An antibody Fv against a Stenotrophomonas response regulator

The surface this antibody covers is made of helices and an adjoining loop, with nonpolar side chains lying among charged ones. It belongs to a two-component system response regulator from Stenotrophomonas, and the sequence may represent just one domain. Nothing here was measured: every structure and outcome comes from a structure prediction model.

The target sequence: MSTPIRVLLVEDQEDLRELLADVIQGAGAEVRTAETANAAMALLREGYRCDVLFSDIHMPGTLSGADLASYVQRTLPEATVILASGHPRFQLAPLPAGTLFLQKPFRLNQFMELIQPRA

The starting heavy and light chains: VH: DVKLVESGGGLVKPGGSLKLSCAASGFTFSKYAMSWVRQTPEKRLEWVAIISYDGSKKYYSDSVKGRFTISRDNAKNTLYLQMSSLKSEDTAMYYCTRMLMLGRLLLAMDYWGQGTSVTVSS VL: DIQMTQSPASLSASVGETVTITCRASGNIKLRLAWYQQKQGKSPQLLVYNTLFMSDGVPSRFSGSGSGTQYSLKINSLQPEDFGSYYCQHLYNYPWTFGGGTKLEIK

Computed backbone of the complex, before any changes:
Amino acid sequence: MSTPIRVLLVEDQEDLRELLADVIQGAGAEVRTAETANAAMALLREGYRCDVLFSDIHMPGTLSGADLASYVQRTLPEATVILASGHPRFQLAPLPAGTLFLQKPFRLNQFMELIQPRA
Amino acid sequence: DVKLVESGGGLVKPGGSLKLSCAASGFTFSKYAMSWVRQTPEKRLEWVAIISYDGSKKYYSDSVKGRFTISRDNAKNTLYLQMSSLKSEDTAMYYCTRMLMLGRLLLAMDYWGQGTSVTVSS
Amino acid sequence: DIQMTQSPASLSASVGETVTITCRASGNIKLRLAWYQQKQGKSPQLLVYNTLFMSDGVPSRFSGSGSGTQYSLKINSLQPEDFGSYYCQHLYNYPWTFGGGTKLEIK
């Protein structure tokens, strides 16, 4: 028996956060949400463990999705880290090594391929 | 190759009845919710009805509720629309549609048949 | 019932131009919006669902956006095959209503 993939979803826009959470749950994964990178960091520091981090790069607050990515890669090396932006990759500052990038808008199959378990 | 083929349309007098069929192939029919959508002569699109994958739940637009019955036969890969008490405003091209789903979420109509024409005229 | 008001009703543009089609909902539809293309004499085809996700096979020049009650479909660098009618539909609650359509003509 396999356990569901646990996804930490970080998105500051409420309606989009709810939509993406519904999509993740509809795919059979467990989802925990956060409105900011700061709130997500607090969850991680309190011991929440995820298999996938999915986060916007830019959000209100003092931390970014890149800060989360660096923390998760260091503390949860088996986790998949996905950063999302409405801007194309070439317009962004370098992302932490080993992160996956998803430009908005994206296809559902692109999203699902990234969050599925690695072999 | 997902394919939906509607049939059973035609000319009928007001108050009459018709039964539309939709033959499905190229996917596991019994795993998908299915819907009917119609397009009026004025090119307006109107959702008509939806049926769950196992047929246990059915929903109708107010304009057809009580007059139309959606049904499915999963052994025959066929969707049906029984239309009764037909009115002139039911004149339209009727499309069979497959619901794009993720788990229990209904996201859109991702495949449409070519339609079958229904004309209600005296 | 939530009504969808789509604009413009018709639009003419040249190949290579960028166009935007807008739908307004009479109530918040929480991003539960799809866009369809219907070419002359054909059935509709899905372009975008849940505002942001492109259906398989849809060119990247199509994109959707919006929130709350205001939604848009953008077509960058129009191609001759983009001619046809476009419809939005909400799928937030029953009934799932459509916009009135936009006829896109290519010059």

Numbering runs sequentially along each chain and follows no antibody scheme. At the start, the heavy-chain CDR-H3 loop meets target D22, V23, G26 and A27. Light-chain CDR-L1 lies against target D15, L16, L19 and D22, while CDR-L2 and nearby framework residues reach across to target P105 through L108. Each variant is compared with the baseline, the best design up to that point.

What does heavy-chain L105T + light-chain D56E do to the starting design? The predicted effect is strongly negative. The CDR-H3 leucine rests against target D22, and the CDR-L2 aspartate only grazes target R107 and N109. Threonine offers less nonpolar surface, and glutamate holds the same charge farther out. The model cannot place this variant reliably, so new contacts cannot be read, and the baseline stays.

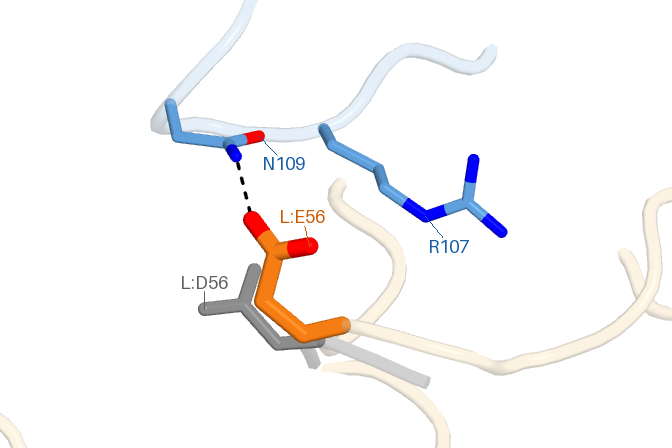
Light-chain D56E near target R107 and N109, with the old side chain in gray, the new one in orange and target residues in blue. Here and below, any dashes link polar atoms that lie close in one sampled model; the text follows the consensus of the predictions, so the two can differ.

How does heavy-chain G103H + light-chain L31Y fare? It is far less likely to bind, by the model. The CDR-H3 glycine makes a backbone hydrogen bond with target G26, and the CDR-L1 leucine nestles against target D15, L16 and L19. Both replacements add bulk that may crowd these places, though no dependable complex emerges to show it.

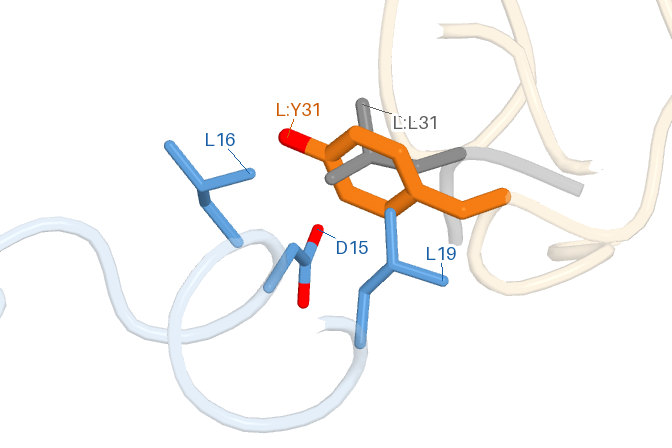
Light-chain L31Y with target D15, L16 and L19.

And with aspartate at both positions, heavy-chain G103D + light-chain L31D? This is a much poorer predicted binder, again with an uncertain placement. One negative charge replaces the glycine next to target G26, and another replaces the leucine beside acidic target D15 and nonpolar L16 and L19. Repulsion and the cost of burying charge are plausible causes. The starting design remains the baseline.

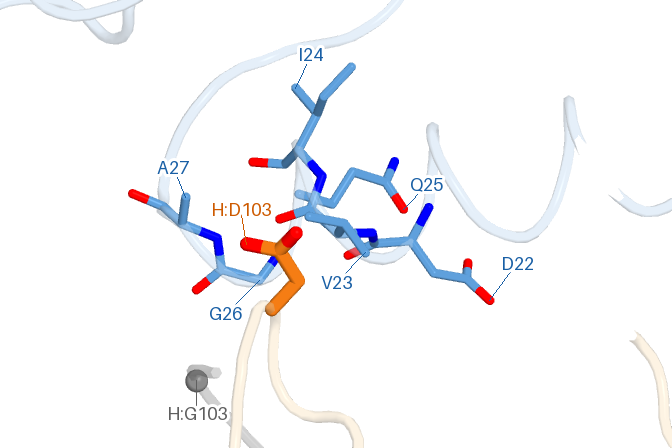
Heavy-chain G103D, with the variant overlaid on the earlier design's pose, beside target D22 through A27.

What follows from light-chain Y49F + M54I? The pair is computed to be favorable and becomes the baseline. Framework position 49 loses its hydroxyl but keeps a ring against target L108. In CDR-L2, isoleucine retains the methionine's contact with target R107 and gains a backbone-to-backbone hydrogen bond with target F106. That bond may secure the two loops to each other, although either replacement could contribute.

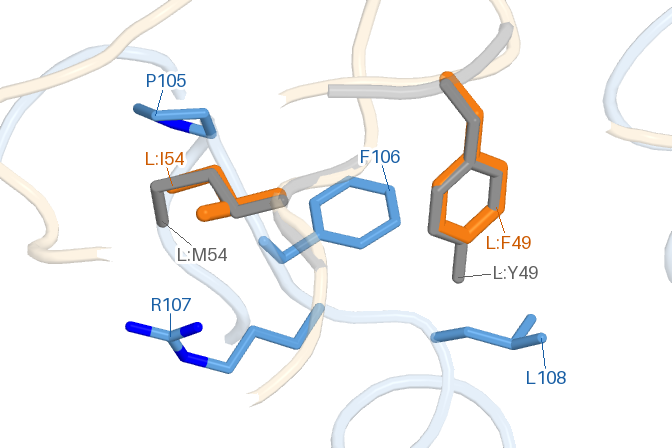
Light-chain M54I and Y49F with target P105, F106, R107 and L108.

What is the effect of heavy-chain L106I + light-chain N50S? The predicted effect is positive, and both are carried forward. Heavy-chain position 106, in CDR-H3, has no lasting target contact before or after, and the smaller CDR-L2 serine touches target L19 as the asparagine did. Elsewhere, heavy-chain L105 gains target V23 while light-chain F53 loses target L20. These shifts do not clearly explain the improvement.

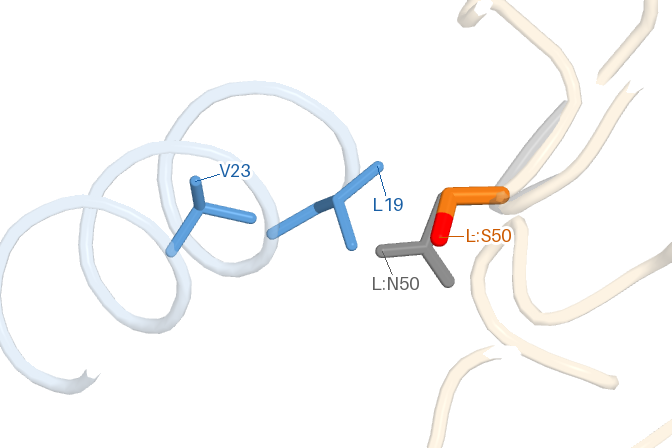
Light-chain N50S with target L19 and V23.

How does the model treat light-chain F53Y + I54V? The variant is far less likely to bind, by the model, and is set aside. In the baseline, the CDR-L2 phenylalanine lies against target F106, R107 and L108, and the isoleucine provides the backbone bond to target F106. The replacements add a hydroxyl and remove a methyl group. A hydroxyl could be costly in such nonpolar surroundings, but no trustworthy structure is available to check.

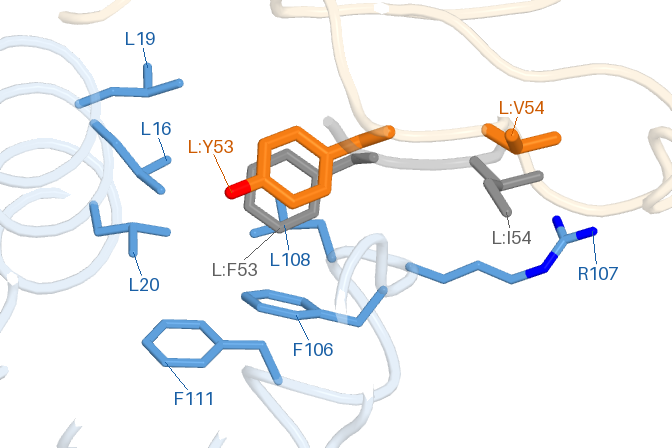
Light-chain F53Y and I54V among target L16, L19, L20, F106, R107, L108 and F111.

What about heavy-chain L102F + light-chain F53M? It is a poorer predicted binder, so the baseline holds. The new CDR-H3 ring keeps target V23 and A27, gives up G26, and reaches L108 and M112. The light-chain methionine keeps target F106 but loses R107 and L108. Light-chain L52 picks up target F106, while light-chain K30 loses its salt bridge to target E18. The gains may not make up for removing the flat ring at light-chain 53.

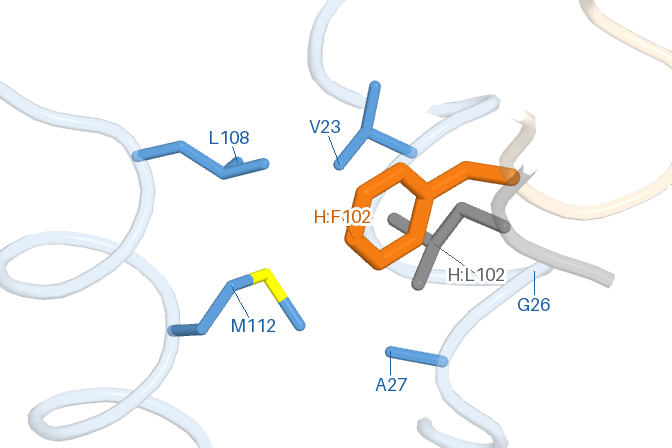
Heavy-chain L102F with target V23, G26, A27, L108 and M112.

Where does light-chain F49S + D56L leave the design? The predicted effect is roughly neutral, and neither replacement is kept. Serine gives up the ring's contact with target L108, and leucine trades a hydrogen bond to target N109 for a glancing touch on R107. Heavy-chain L102 shifts from target A27 to M112, the heavy-chain G103 bond to target G26 disappears, and light-chain F53 loses target R107. These lost contacts appear dispensable, or else are offset.

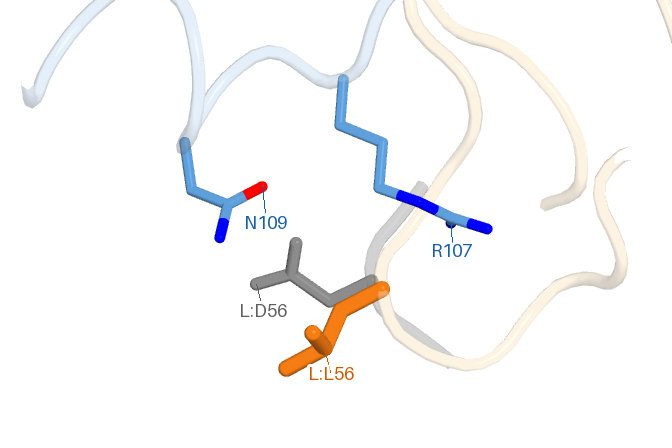
Light-chain D56L near target R107 and N109.

What happens with light-chain L31N + D56V? The pair is computed to be highly unfavorable, and the model settles on no reliable arrangement. Asparagine is close to leucine in size, but brings a polar amide to the spot beside target L16 and L19. Valine removes the side chain that bonds to target N109. Since the preceding variant tolerates losing that bond, suspicion falls more on light-chain 31, without proof.

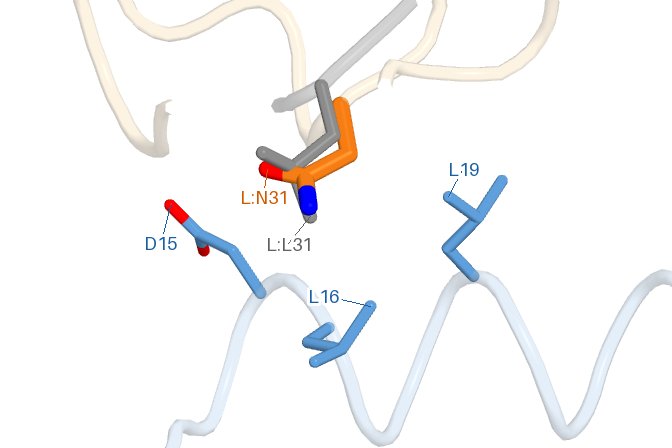
Light-chain L31N with target D15, L16 and L19.

How does heavy-chain L107F + light-chain L52V compare? It is more likely to bind, by the model, and takes over as the baseline. The CDR-H3 leucine only brushes target L108, whereas phenylalanine sits against both target V23 and L108. The shorter CDR-L2 valine still contacts target L16. Heavy-chain L102 moves from target A27 to M112, and heavy-chain G103 loses its bond to target G26. A ring bridging nonpolar residues from separate helices is a plausible source of the gain.

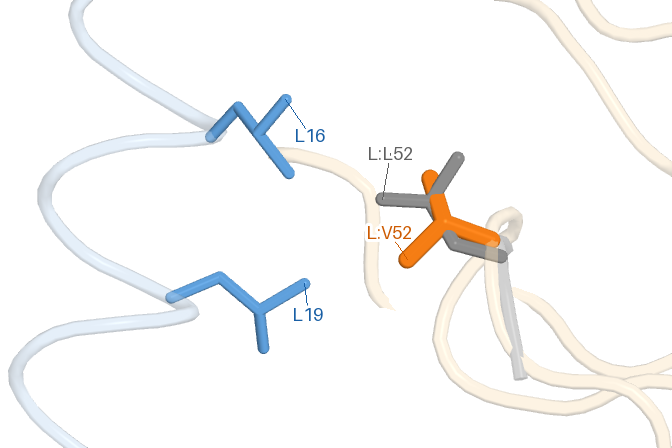
Light-chain L52V with target L16 and L19.

What if two positions return to their starting residues, heavy-chain I106L + light-chain I54M? The predicted effect is negative, and both isoleucines stay. Heavy-chain 106 still makes no sustained contact. The light-chain methionine keeps target R107 but loses P105 and the backbone bond to F106, while light-chain R32 gains target L19. This mirrors the earlier M54I result and supports the inference that the backbone bond matters.

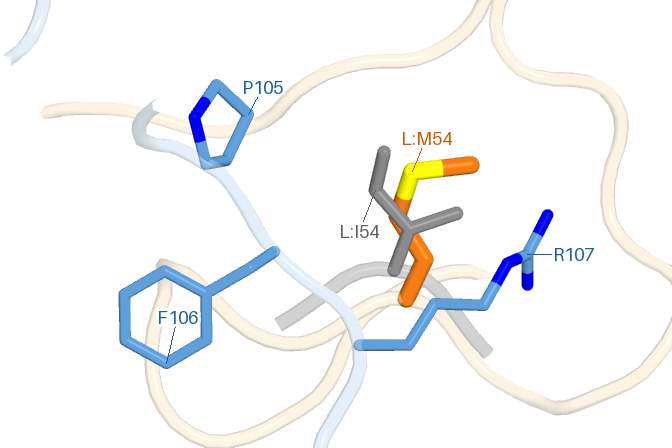
Light-chain I54M with target P105, F106 and R107.

How do the larger rings of heavy-chain L102F + light-chain L31Y fare? The variant is a far poorer predicted binder and is dropped. Phenylalanine keeps target V23, G26 and M112 and adds A27. Tyrosine keeps target D15 and L16 but loses L19, and light-chain K30 loses its salt bridge to target E18. Both replacements have appeared in earlier setbacks, so the cost cannot be assigned, but leucine seems to fit against target L19 in a way tyrosine does not.

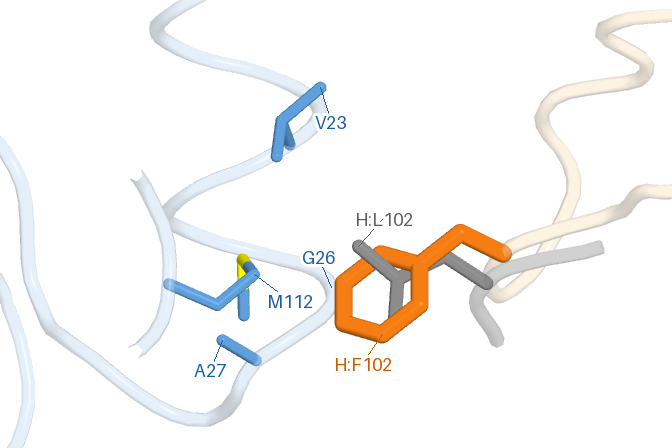
Heavy-chain L102F with target V23, G26, A27 and M112.

What comes of light-chain R32M + I54S? The pair is computed to be favorable and forms the new baseline. In CDR-L1, methionine gives up the salt bridge to target D22 and just skims L19. Serine loses target R107 but retains P105 and the backbone bond to F106. Light-chain V52 gains target K104 and F106, and heavy-chain L105 gains target L19. Meanwhile light-chain K30 loses target D15 and E18, and light-chain F49 loses target L108. A closer fit along the target loop may outweigh the lost salt bridges.

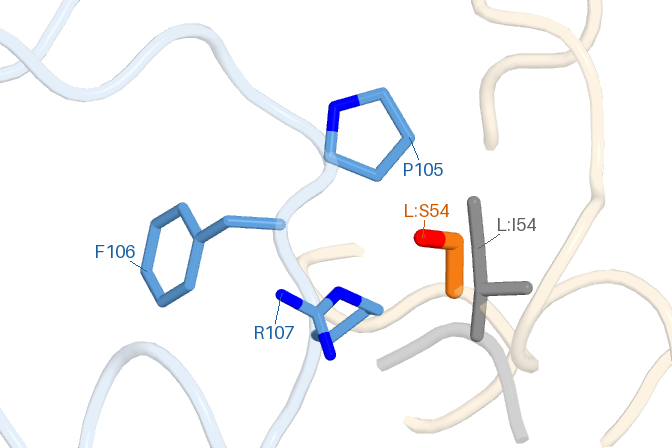
Light-chain I54S with target P105, F106 and R107.

What does positive charge do in heavy-chain L105R + light-chain L31K? The predicted effect is strongly negative, leaving the baseline unchanged. Arginine keeps the leucine's contacts with target L19 and D22 and adds a salt bridge to D22. Lysine keeps target D15 and L16 and hydrogen-bonds to Q13, but loses L19. Heavy-chain F107 and light-chain S50 gain target L19, and light-chain K30 regains target D15. The added contacts do not explain the decline; perhaps charged groups are costly to bury here.

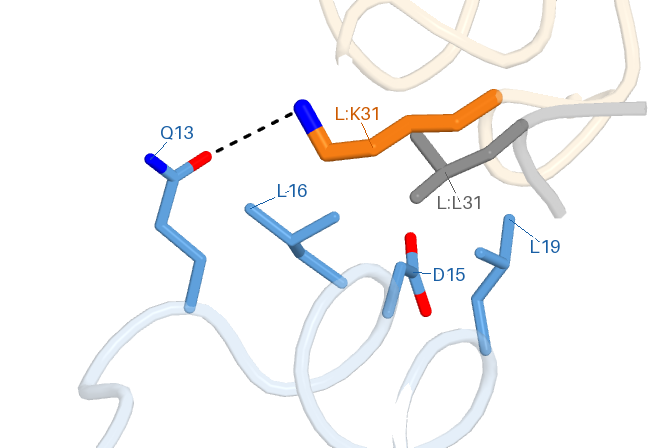
Light-chain L31K with target Q13, D15, L16 and L19.

And the uncharged polar pair, heavy-chain L105N + light-chain F53Y? It is much less likely to bind, by the model, and has no dependable position on the target. The baseline leucine covers target L19 and D22, and the phenylalanine lies against target L20, F106 and L108. Both replacements put polar groups beside nonpolar residues, where they may shed water without finding a partner. Neither is kept.

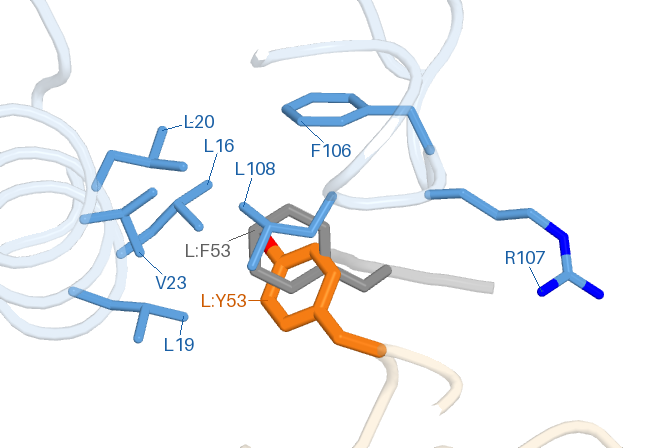
Light-chain F53Y among target L16, L19, L20, V23, F106, R107 and L108.

What results from moving the CDR-H3 ring, with heavy-chain L105F + F107I? This is computed to be highly unfavorable. Phenylalanine at heavy-chain 105 keeps target D22 but loses L19, and isoleucine at heavy-chain 107 no longer holds target V23 or L108. Heavy-chain L102 swaps target M112 for L108, and light-chain F53 gains target F111. Both replacements are nonpolar, which suggests that shape and reach matter as well as greasiness.

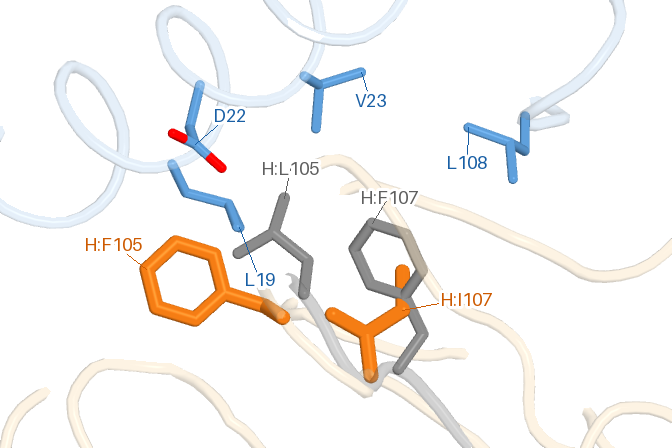
Heavy-chain L105F and F107I with target L19, D22, V23 and L108.

The best design overall is the baseline reached with light-chain R32M + I54S. Relative to the start, it carries heavy-chain L106I + L107F and light-chain R32M + Y49F + N50S + L52V + M54S. It is a far better predicted binder, and its interface is modelled with confidence.

Its sequences: VH: DVKLVESGGGLVKPGGSLKLSCAASGFTFSKYAMSWVRQTPEKRLEWVAIISYDGSKKYYSDSVKGRFTISRDNAKNTLYLQMSSLKSEDTAMYYCTRMLMLGRLIFAMDYWGQGTSVTVSS VL: DIQMTQSPASLSASVGETVTITCRASGNIKLMLAWYQQKQGKSPQLLVFSTVFSSDGVPSRFSGSGSGTQYSLKINSLQPEDFGSYYCQHLYNYPWTFGGGTKLEIK

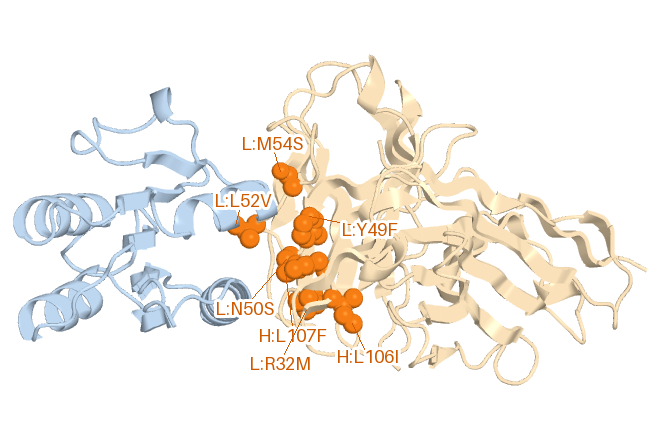
The whole final complex, with the target in pale blue, the binder in pale orange and side chains that differ from the start as orange spheres.

On this target, the predictions favor nonpolar coverage of the helices together with backbone pairing along the loop. Every replacement came in a pair, so preferences at single positions are inferences. Leucine is favored at light-chain 31, against target D15, L16 and L19, and at heavy-chain 105, against target L19 and D22. Phenylalanine is favored at heavy-chain 107, spanning target V23 and L108, and at light-chain 53, against target L20, F106 and L108. Heavy-chain L100 and L102 extend the coverage over target L108, V23 and M112.

Along the loop, the predictions favor residues that let light-chain CDR-L2 hydrogen-bond to the backbone of target F106, as V52 and S54 do in the final design. Isoleucine also permits this at light-chain 54, whereas methionine does not. Light-chain D56 ends with a salt bridge to target R107, although an earlier variant tolerates its loss.

The predictions argue against charged, polar or aromatic replacements at light-chain 31 and heavy-chain 105, tyrosine or methionine at light-chain 53, and phenylalanine at heavy-chain 102. Replacing heavy-chain G103 is harder to judge, because light-chain L31 always changes with it. Above all, they give no support for trading a well-fitted nonpolar side chain for a salt bridge to the target's acidic helix.